# Mutating a minibinder against a bacterial OGFr domain protein

The target is a bacterial opioid growth factor receptor (OGFr) conserved domain-containing protein.

Target sequence: MSDKILEFYRGGRDDEGRTLDEILDWPDSELEAVHDFIQWLFPLPERSGANPCAPVLDVITIEDFHRSEDLQQRLRQSFLRMLHFYGLAFEGGAVRQGPDFAARSSNWLSPGNHNHLRLTRMLRSLRLLGLTAESSALFHALAEIYQNNRTRITPRTFQFWENAAEVI

Starting minibinder: GREEIAQRLKDIVAEMRRLGVDVKPLDLEALRPDHPKFVYNMLDDVGRVNPALEADMAKNGATPETRQLARDLNEVFEALQPLYL

Predicted structure:
Amino acid sequence: MSDKILEFYRGGRDDEGRTLDEILDWPDSELEAVHDFIQWLFPLPERSGANPCAPVLDVITIEDFHRSEDLQQRLRQSFLRMLHFYGLAFEGGAVRQGPDFAARSSNWLSPGNHNHLRLTRMLRSLRLLGLTAESSALFHALAEIYQNNRTRITPRTFQFWENAAEVI
Amino acid sequence: GREEIAQRLKDIVAEMRRLGVDVKPLDLEALRPDHPKFVYNMLDDVGRVNPALEADMAKNGATPETRQLARDLNEVFEALQPLYL
Repeated sequence: MSDKILEFYRGGRDDEGRTLDEILDWPDSELEAVHDFIQWLFPLPERSGANPCAPVLDVITIEDFHRSEDLQQRLRQSFLRMLHFYGLAFEGGAVRQGPDFAARSSNWLSPGNHNHLRLTRMLRSLRLLGLTAESSALFHALAEIYQNNRTRITPRTFQFWENAAEVI
Repeated sequence: GREEIAQRLKDIVAEMRRLGVDVKPLDLEALRPDHPKFVYNMLDDVGRVNPALEADMAKNGATPETRQLARDLNEVFEALQPLYL
């Protein structure tokens, strides 16, 4: 049985005919405007109410990500691209604000912003697929951002992020 | 569910407009609960409506009424989280 997520992460096309490399090469404006790619980059076992046709993880696919250095490296590339979109960077095992954070965060650091929900998905998917250090590093950066931006991020959004990262 | 969340947004925007907040009316067809893009349409509207309310509060000062509408918008947004994932 072929798994759509594994095929996609190995160079195949999603349901819209796009490859991972094509999506990672999109400009920021495309990453913002297109809604239906995020479930392919950061898949979950739960079916999305926003994109019900997107494939979901099963146990076998999760195990394949854990066992494959190549799949984990590709997932890390997805992670790094989205960090850049948000004005963040992964350096020395930590997520830090990059030099463009002020400009790039203006796109997502606002009340009711759909990117807050993308971040919830990213945190959970990274952890499930074996990039737990990356998920924790992202959560720590988001916690610092939340502390400094209480008018732009609600406590309930932060709780969703905390639960998604399964903070210890 | 979907019907209640959409009705809350409709009520919030109607009250914003009654109070004179500069915000365009919602496209009611796009917010029907069975719309194939319902969750995306709701998020797009919340993303438009929030900045309009914030701009009004910055220009005219926050009131008990506009502060309550901001809290209500936050509740609508947070109700969309489980539908989105």

Every structure here came from a computer model, and every effect on binding was predicted from those structures rather than measured.

1. The first step was Q81N, in helix 3 of the starting design, which served as the initial reference. Binder Q81 lay against target L117 and F160 and hydrogen-bonded to target T120. Here the mutation kept predicted binding steady, so the reference stayed as it was. The shorter asparagine still reached L117 and F160 but lost the bond to T120, and binder E78 eased away from target T157. That suggested the T120 bond contributed little.

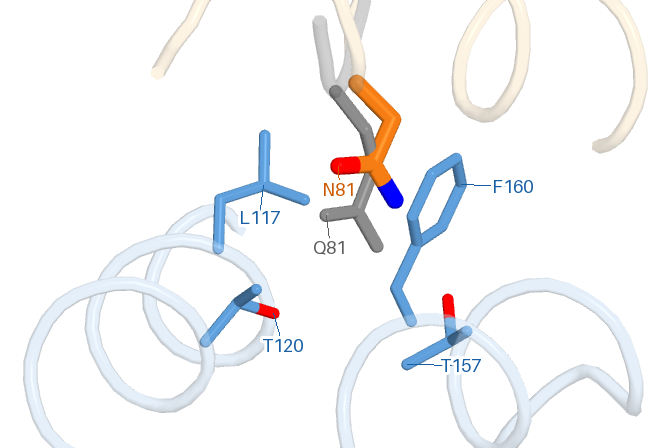
Q81N with target L117, T120, T157 and F160, showing the old side chain in gray, the new one in orange and the target's residues in blue. Only one of the repeated predictions is pictured each time, with dashes for its possible hydrogen bonds; the text goes by what most predictions agree on, which may be fewer bonds.

2. D44S and G47N came together in helix 2, where D44 only grazed target H35 and G47 only grazed target G112. The pair was a large predicted regression from the reference and was dropped. S44 had no lasting target contact, while N47 settled against target N113 and H114 and bonded to the H114 backbone. Binder V39 and P82 gained contacts, but Y40 lost its bond to the target's H35 backbone and its contact with A50, and binder L43 left target H114. Those losses may have outweighed the gains, though neither mutation could be blamed alone.

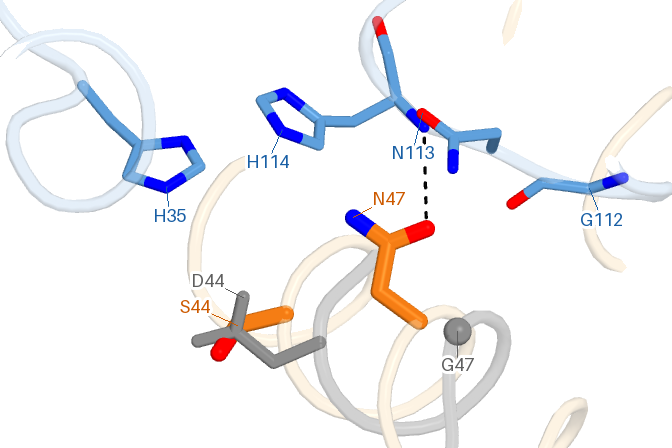
G47N and D44S, with target H35, G112, N113 and H114.

3. F77E replaced a helix 3 ring that rested against target G112, N113, H116 and L117. Were it adopted, the target would be expected to be held far more weakly, so it was discarded. The model found no reliable binding arrangement, leaving no new contacts to read. The likely reason was that a charged carboxylate is costly to take out of water and cannot replace a broad nonpolar ring beside L117.

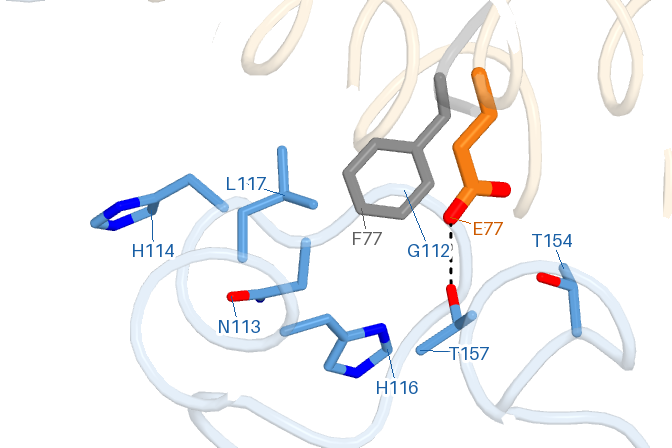
F77E, with target G112, N113, H114, H116, L117, T154 and T157.

4. This step combined Q81Y and Y84I. Q81 touched target L117, T120 and F160, while Y84 lay against target A50, L117 and R118 and bonded through its backbone to S48. According to the prediction, the pair made the binder much worse at holding the target, and it was not kept. The complex could not be modelled with confidence. Tyrosine may have crowded position 81, or isoleucine may have covered too little surface at 84, but the step did not separate these effects.

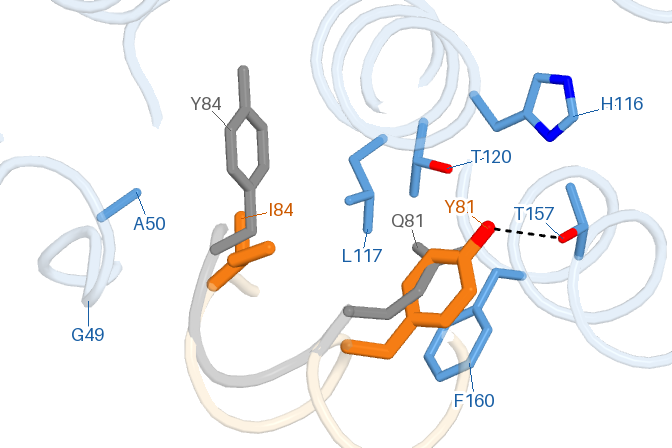
Y84I and Q81Y, with target G49, A50, H116, L117, T120, T157 and F160.

5. V39Q and Y40T changed neighbors in helix 2. Both old residues touched target A50, and Y40 also leaned on target H35 and bonded to its backbone. Here the mutations lowered predicted binding sharply, and the reference stood. No trustworthy placement of the binder emerged. Trading a nonpolar valine and a long aromatic side chain for polar residues plausibly undid the fit around H35 and A50, though each mutation's share was unknown.

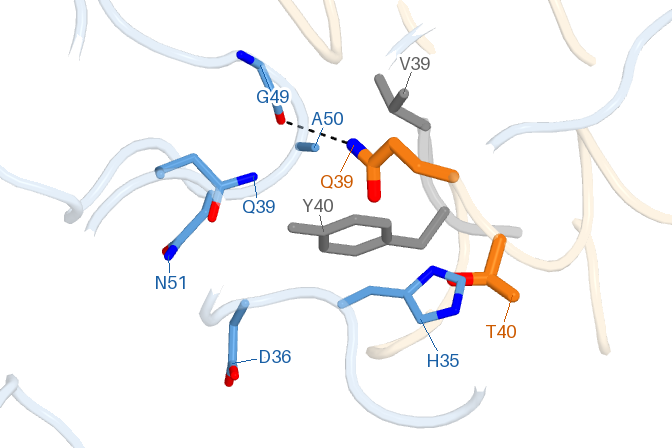
Y40T and V39Q, with target H35, D36, Q39, G49, A50 and N51.

6. L83Y altered a residue near the end of helix 3 whose backbone hydrogen-bonded to the backbones of target G49 and A50. Computed binding showed no real change from the reference, so leucine stayed. Y83 made the same bonds, while binder D44 gained contact with target H35 and binder E78 stopped resting on target T157. Because this position engaged the target through its main chain, the side-chain swap probably mattered little.

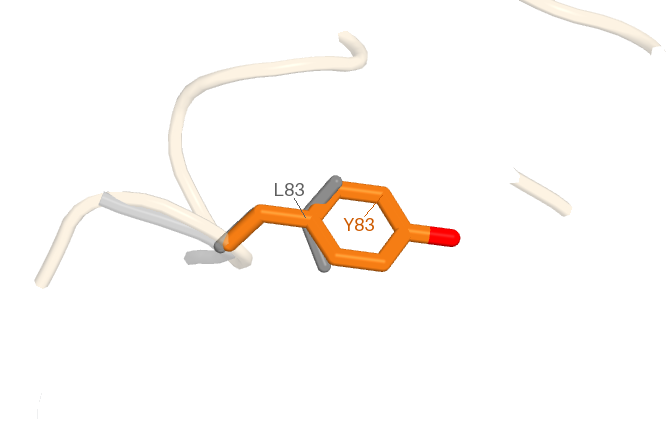
L83Y, with no target residue near enough to be drawn.

7. V21I was paired with G47E. V21 sat in a binder loop without a lasting target contact, and G47 just brushed target G112. With these adopted, the target was predicted to be held more tightly, and this design became the reference. I21 also made no steady contact. E47 lay against target N113 and H114 and hydrogen-bonded to both the backbone and the side chain of H114. The gain came despite the like charge of nearby target E32 and the loss of binder L43's contact with H114. The bonds from E47 were the likelier explanation, since a carboxylate is a good acceptor for backbone NH groups and histidine, but neither mutation was tested alone.

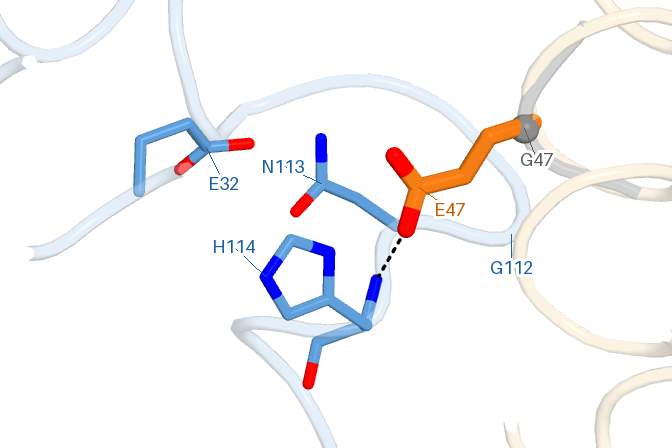
G47E, with target E32, G112, N113 and H114.

8. Next came E47W with L83F. E47 had been touching target N113 and bonding to H114, and L83 had been pairing with the backbone of target G49 and A50. The prediction made this binder far worse at holding the target, so both mutations were dropped. The model gave no dependable picture of the complex. Since the similar L83Y had been tolerated, suspicion fell on W47, which was bulky and lacked glutamate's acceptor oxygens, although this remained an inference.

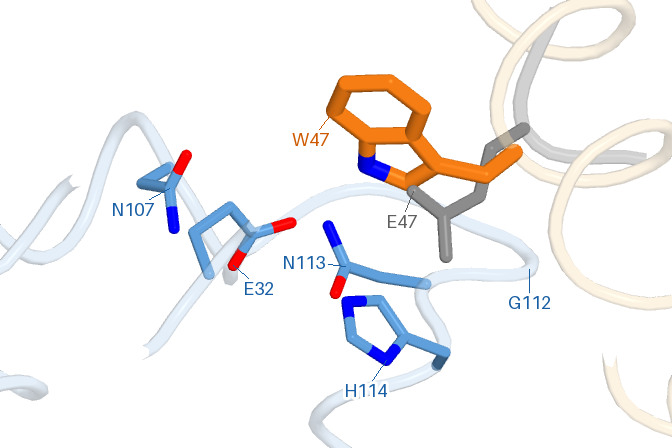
E47W, with target E32, N107, G112, N113 and H114.

9. P51R replaced a helix 2 proline that had no persistent contact with the target. Here the mutation raised predicted binding, and it joined the reference. R51 itself only skimmed target N113. Elsewhere, binder L43 regained target H114 and binder D44 formed a hydrogen bond to target H35, while binder V46 lost touch with target G112. Proline lacks the backbone NH used in helical hydrogen bonding, so its removal may have let helix 2 seat better. Arginine's own contact seemed too light to explain the gain.

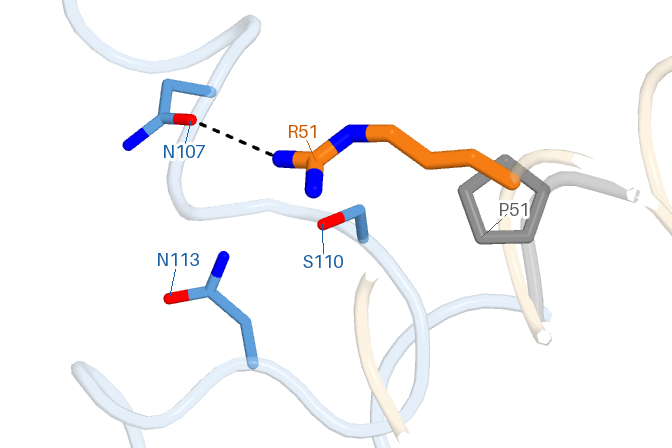
P51R, with target N107, S110 and N113.

10. E78D shortened a helix 3 side chain that bonded to target T154 and lay against target R156. The result was a predicted improvement on the reference, and it was carried forward. D78 kept those interactions and also nestled against T154. Binder V46 recovered target G112, and binder Q81 gained contact with target T157. Aspartate offered the same charge near R156 with one less methylene, which probably allowed a snugger fit with less flexibility to give up.

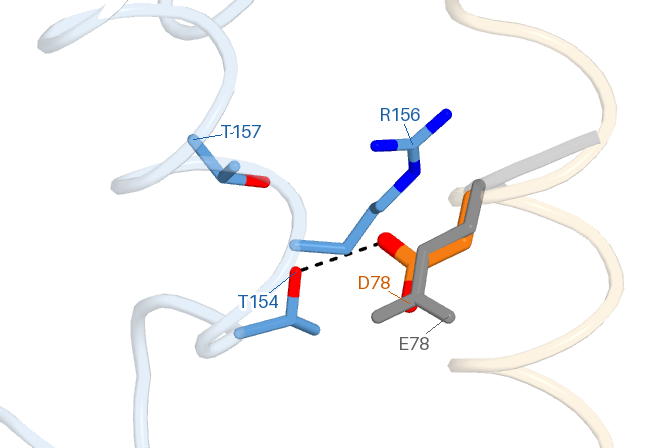
E78D, with target T154, R156 and T157.

11. N74A trimmed a helix 3 residue that rested on target T154. Had it been adopted, the target would have been held about equally tightly in the model, so the reference kept N74. Alanine hardly reached T154, and binder N50 lost its bond to the backbone of target P111. Neither interaction appeared to bear much of the load.

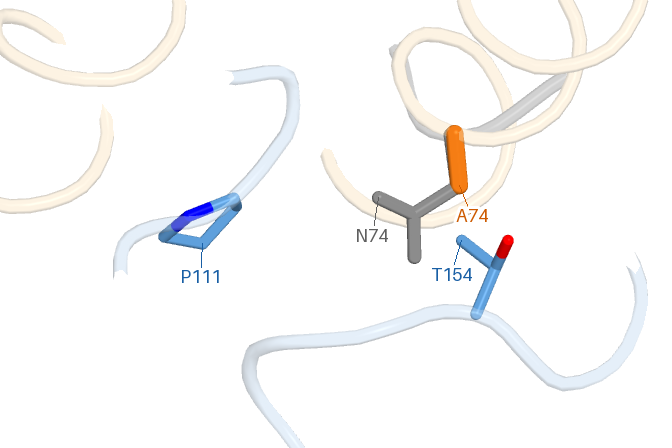
N74A, with target P111 and T154.

12. V39I and D78W were made together. V39 touched target A50, while D78 bonded to target T154 and sat against T154 and R156. According to the prediction, the pair left the binder much worse at holding the target, and it was rejected. Both new residues kept their predecessors' partners. However, binder Y40 lost its bond to the target's H35 backbone, along with a bond to target Q39 and a contact with target N51 that it had acquired by then. Added bulk at either site may have shifted Y40, and tryptophan also removed the negative charge beside R156. The two mutations were not separated.

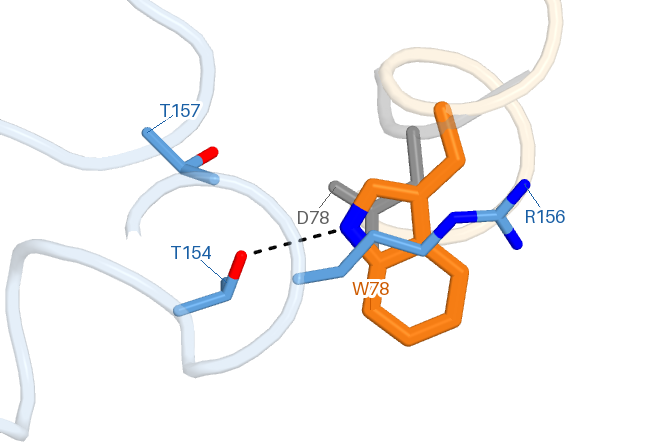
D78W, with target T154, R156 and T157.

13. K24A removed a charge from a binder loop, at a position with no steady hold on the target. Here the mutation left predicted binding about level and was not retained. A24 likewise found no partner, as would be expected for a position outside the interface.

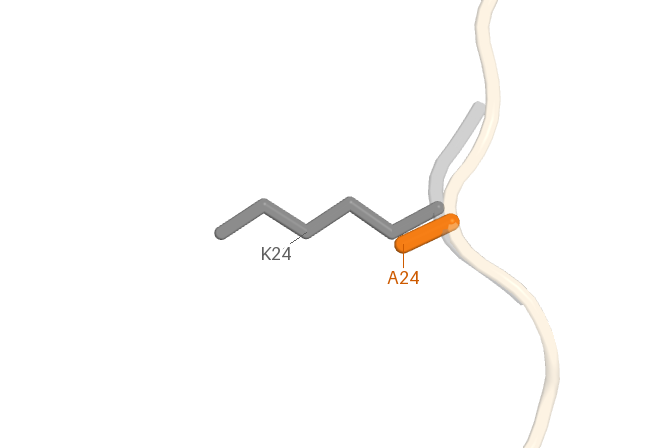
K24A, with no target residue near enough to be drawn.

14. N74D put an acid in place of the amide that lay against target T154. The computed outcome was essentially no change from the reference, which again kept asparagine. The similarly shaped D74 still touched T154. Together with N74A, this suggested that the position was fairly indifferent to both trimming and negative charge.

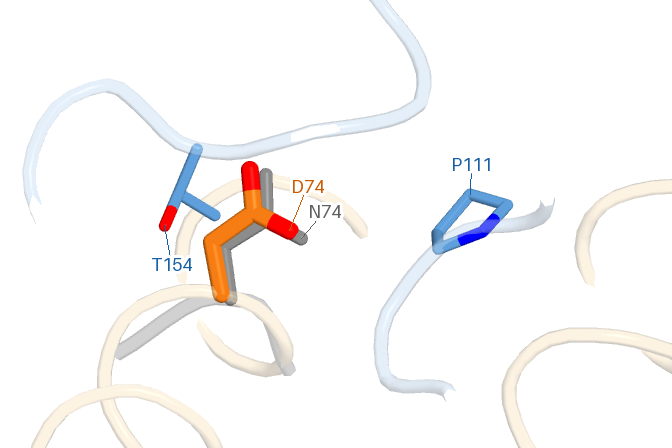
N74D, with target P111 and T154.

15. This step joined D44G with Q81K. In the reference, D44 bonded to target H35, while Q81 touched target L117, T157 and F160 and bonded to T157. With the pair in place, the target was predicted to be held far more weakly, so neither was kept. K81 retained those partners, reached target R156 and bonded to target T154, and binder L85 gained target F160. G44, however, lost H35, and binder Y40 left target N51. Glycine may have loosened helix 2, or lysine's charge may have been unwelcome near R156. Whichever mattered more, the added contacts did not compensate.

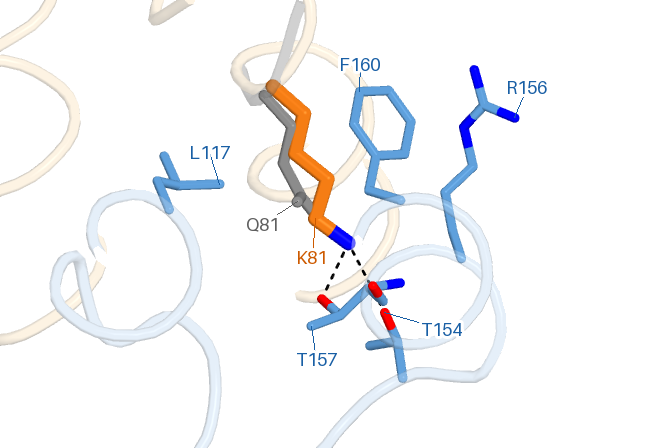
Q81K, with target L117, T154, R156, T157 and F160.

16. E54W changed a helix 2 residue that leaned on target P111. According to the prediction, it made the binder no better or worse at holding the target, and E54 stayed. W54 also rested on P111, and binder R51 gained a bond to the backbone of target N107. Aromatic rings often stack well on proline, and the contacts did not explain why no benefit followed.

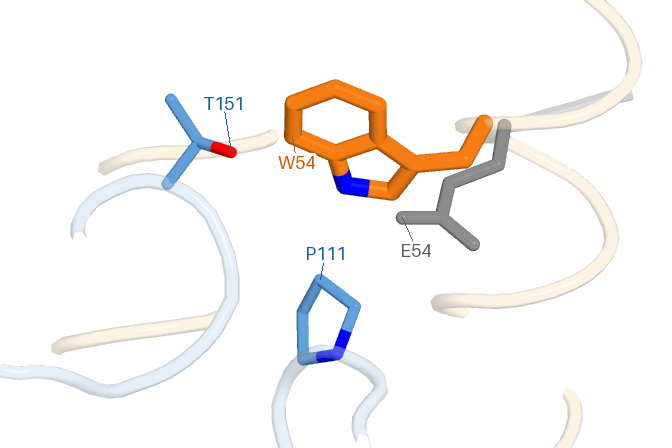
E54W, with target P111 and T151.

The best design overall was the reference reached at step 10, carrying V21I, G47E, P51R and E78D. It was predicted to bind far better than the starting design, and its interface was modelled with confidence.

Final sequence: GREEIAQRLKDIVAEMRRLGIDVKPLDLEALRPDHPKFVYNMLDDVERVNRALEADMAKNGATPETRQLARDLNEVFDALQPLYL

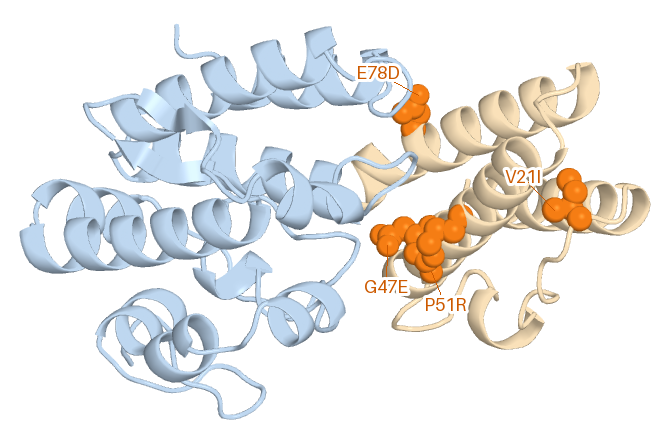
The whole final complex, with the target in pale blue, the binder in pale orange and the side chains that differ from the start as orange spheres.

The predictions favor a binder that covers target L117 with nonpolar side chains and surrounds them with well-fitted polar groups. Binder L43, F77 and Y84 supply that cover, with the clearest evidence for a large nonpolar residue at 77. In helix 2, they favor keeping a compact valine at 39 on target A50, a tyrosine at 40 reaching target H35 and Q39, and an aspartate at 44 bonding to H35. Glutamate at 47 appears to suit target H114, although the evidence for all four positions comes from paired mutations. Single mutations support arginine over proline at 51 and, in helix 3, the shorter acid at 78 beside target T154 and R156. A neutral amide serves at 81, and the backbone of binder residues 83 to 85 pairs with the target's S48 to A50 loop.

The predictions argue against an acid at 77. Less certainly, they disfavor tryptophan at 47 or 78, tyrosine or lysine at 81, serine or glycine at 44, glutamine or isoleucine at 39, and loss of the rings at 40 or 84. The single mutations tried at binder positions 24, 54, 74 and 83 made little difference to modelled binding, so those sites look the most open to variation.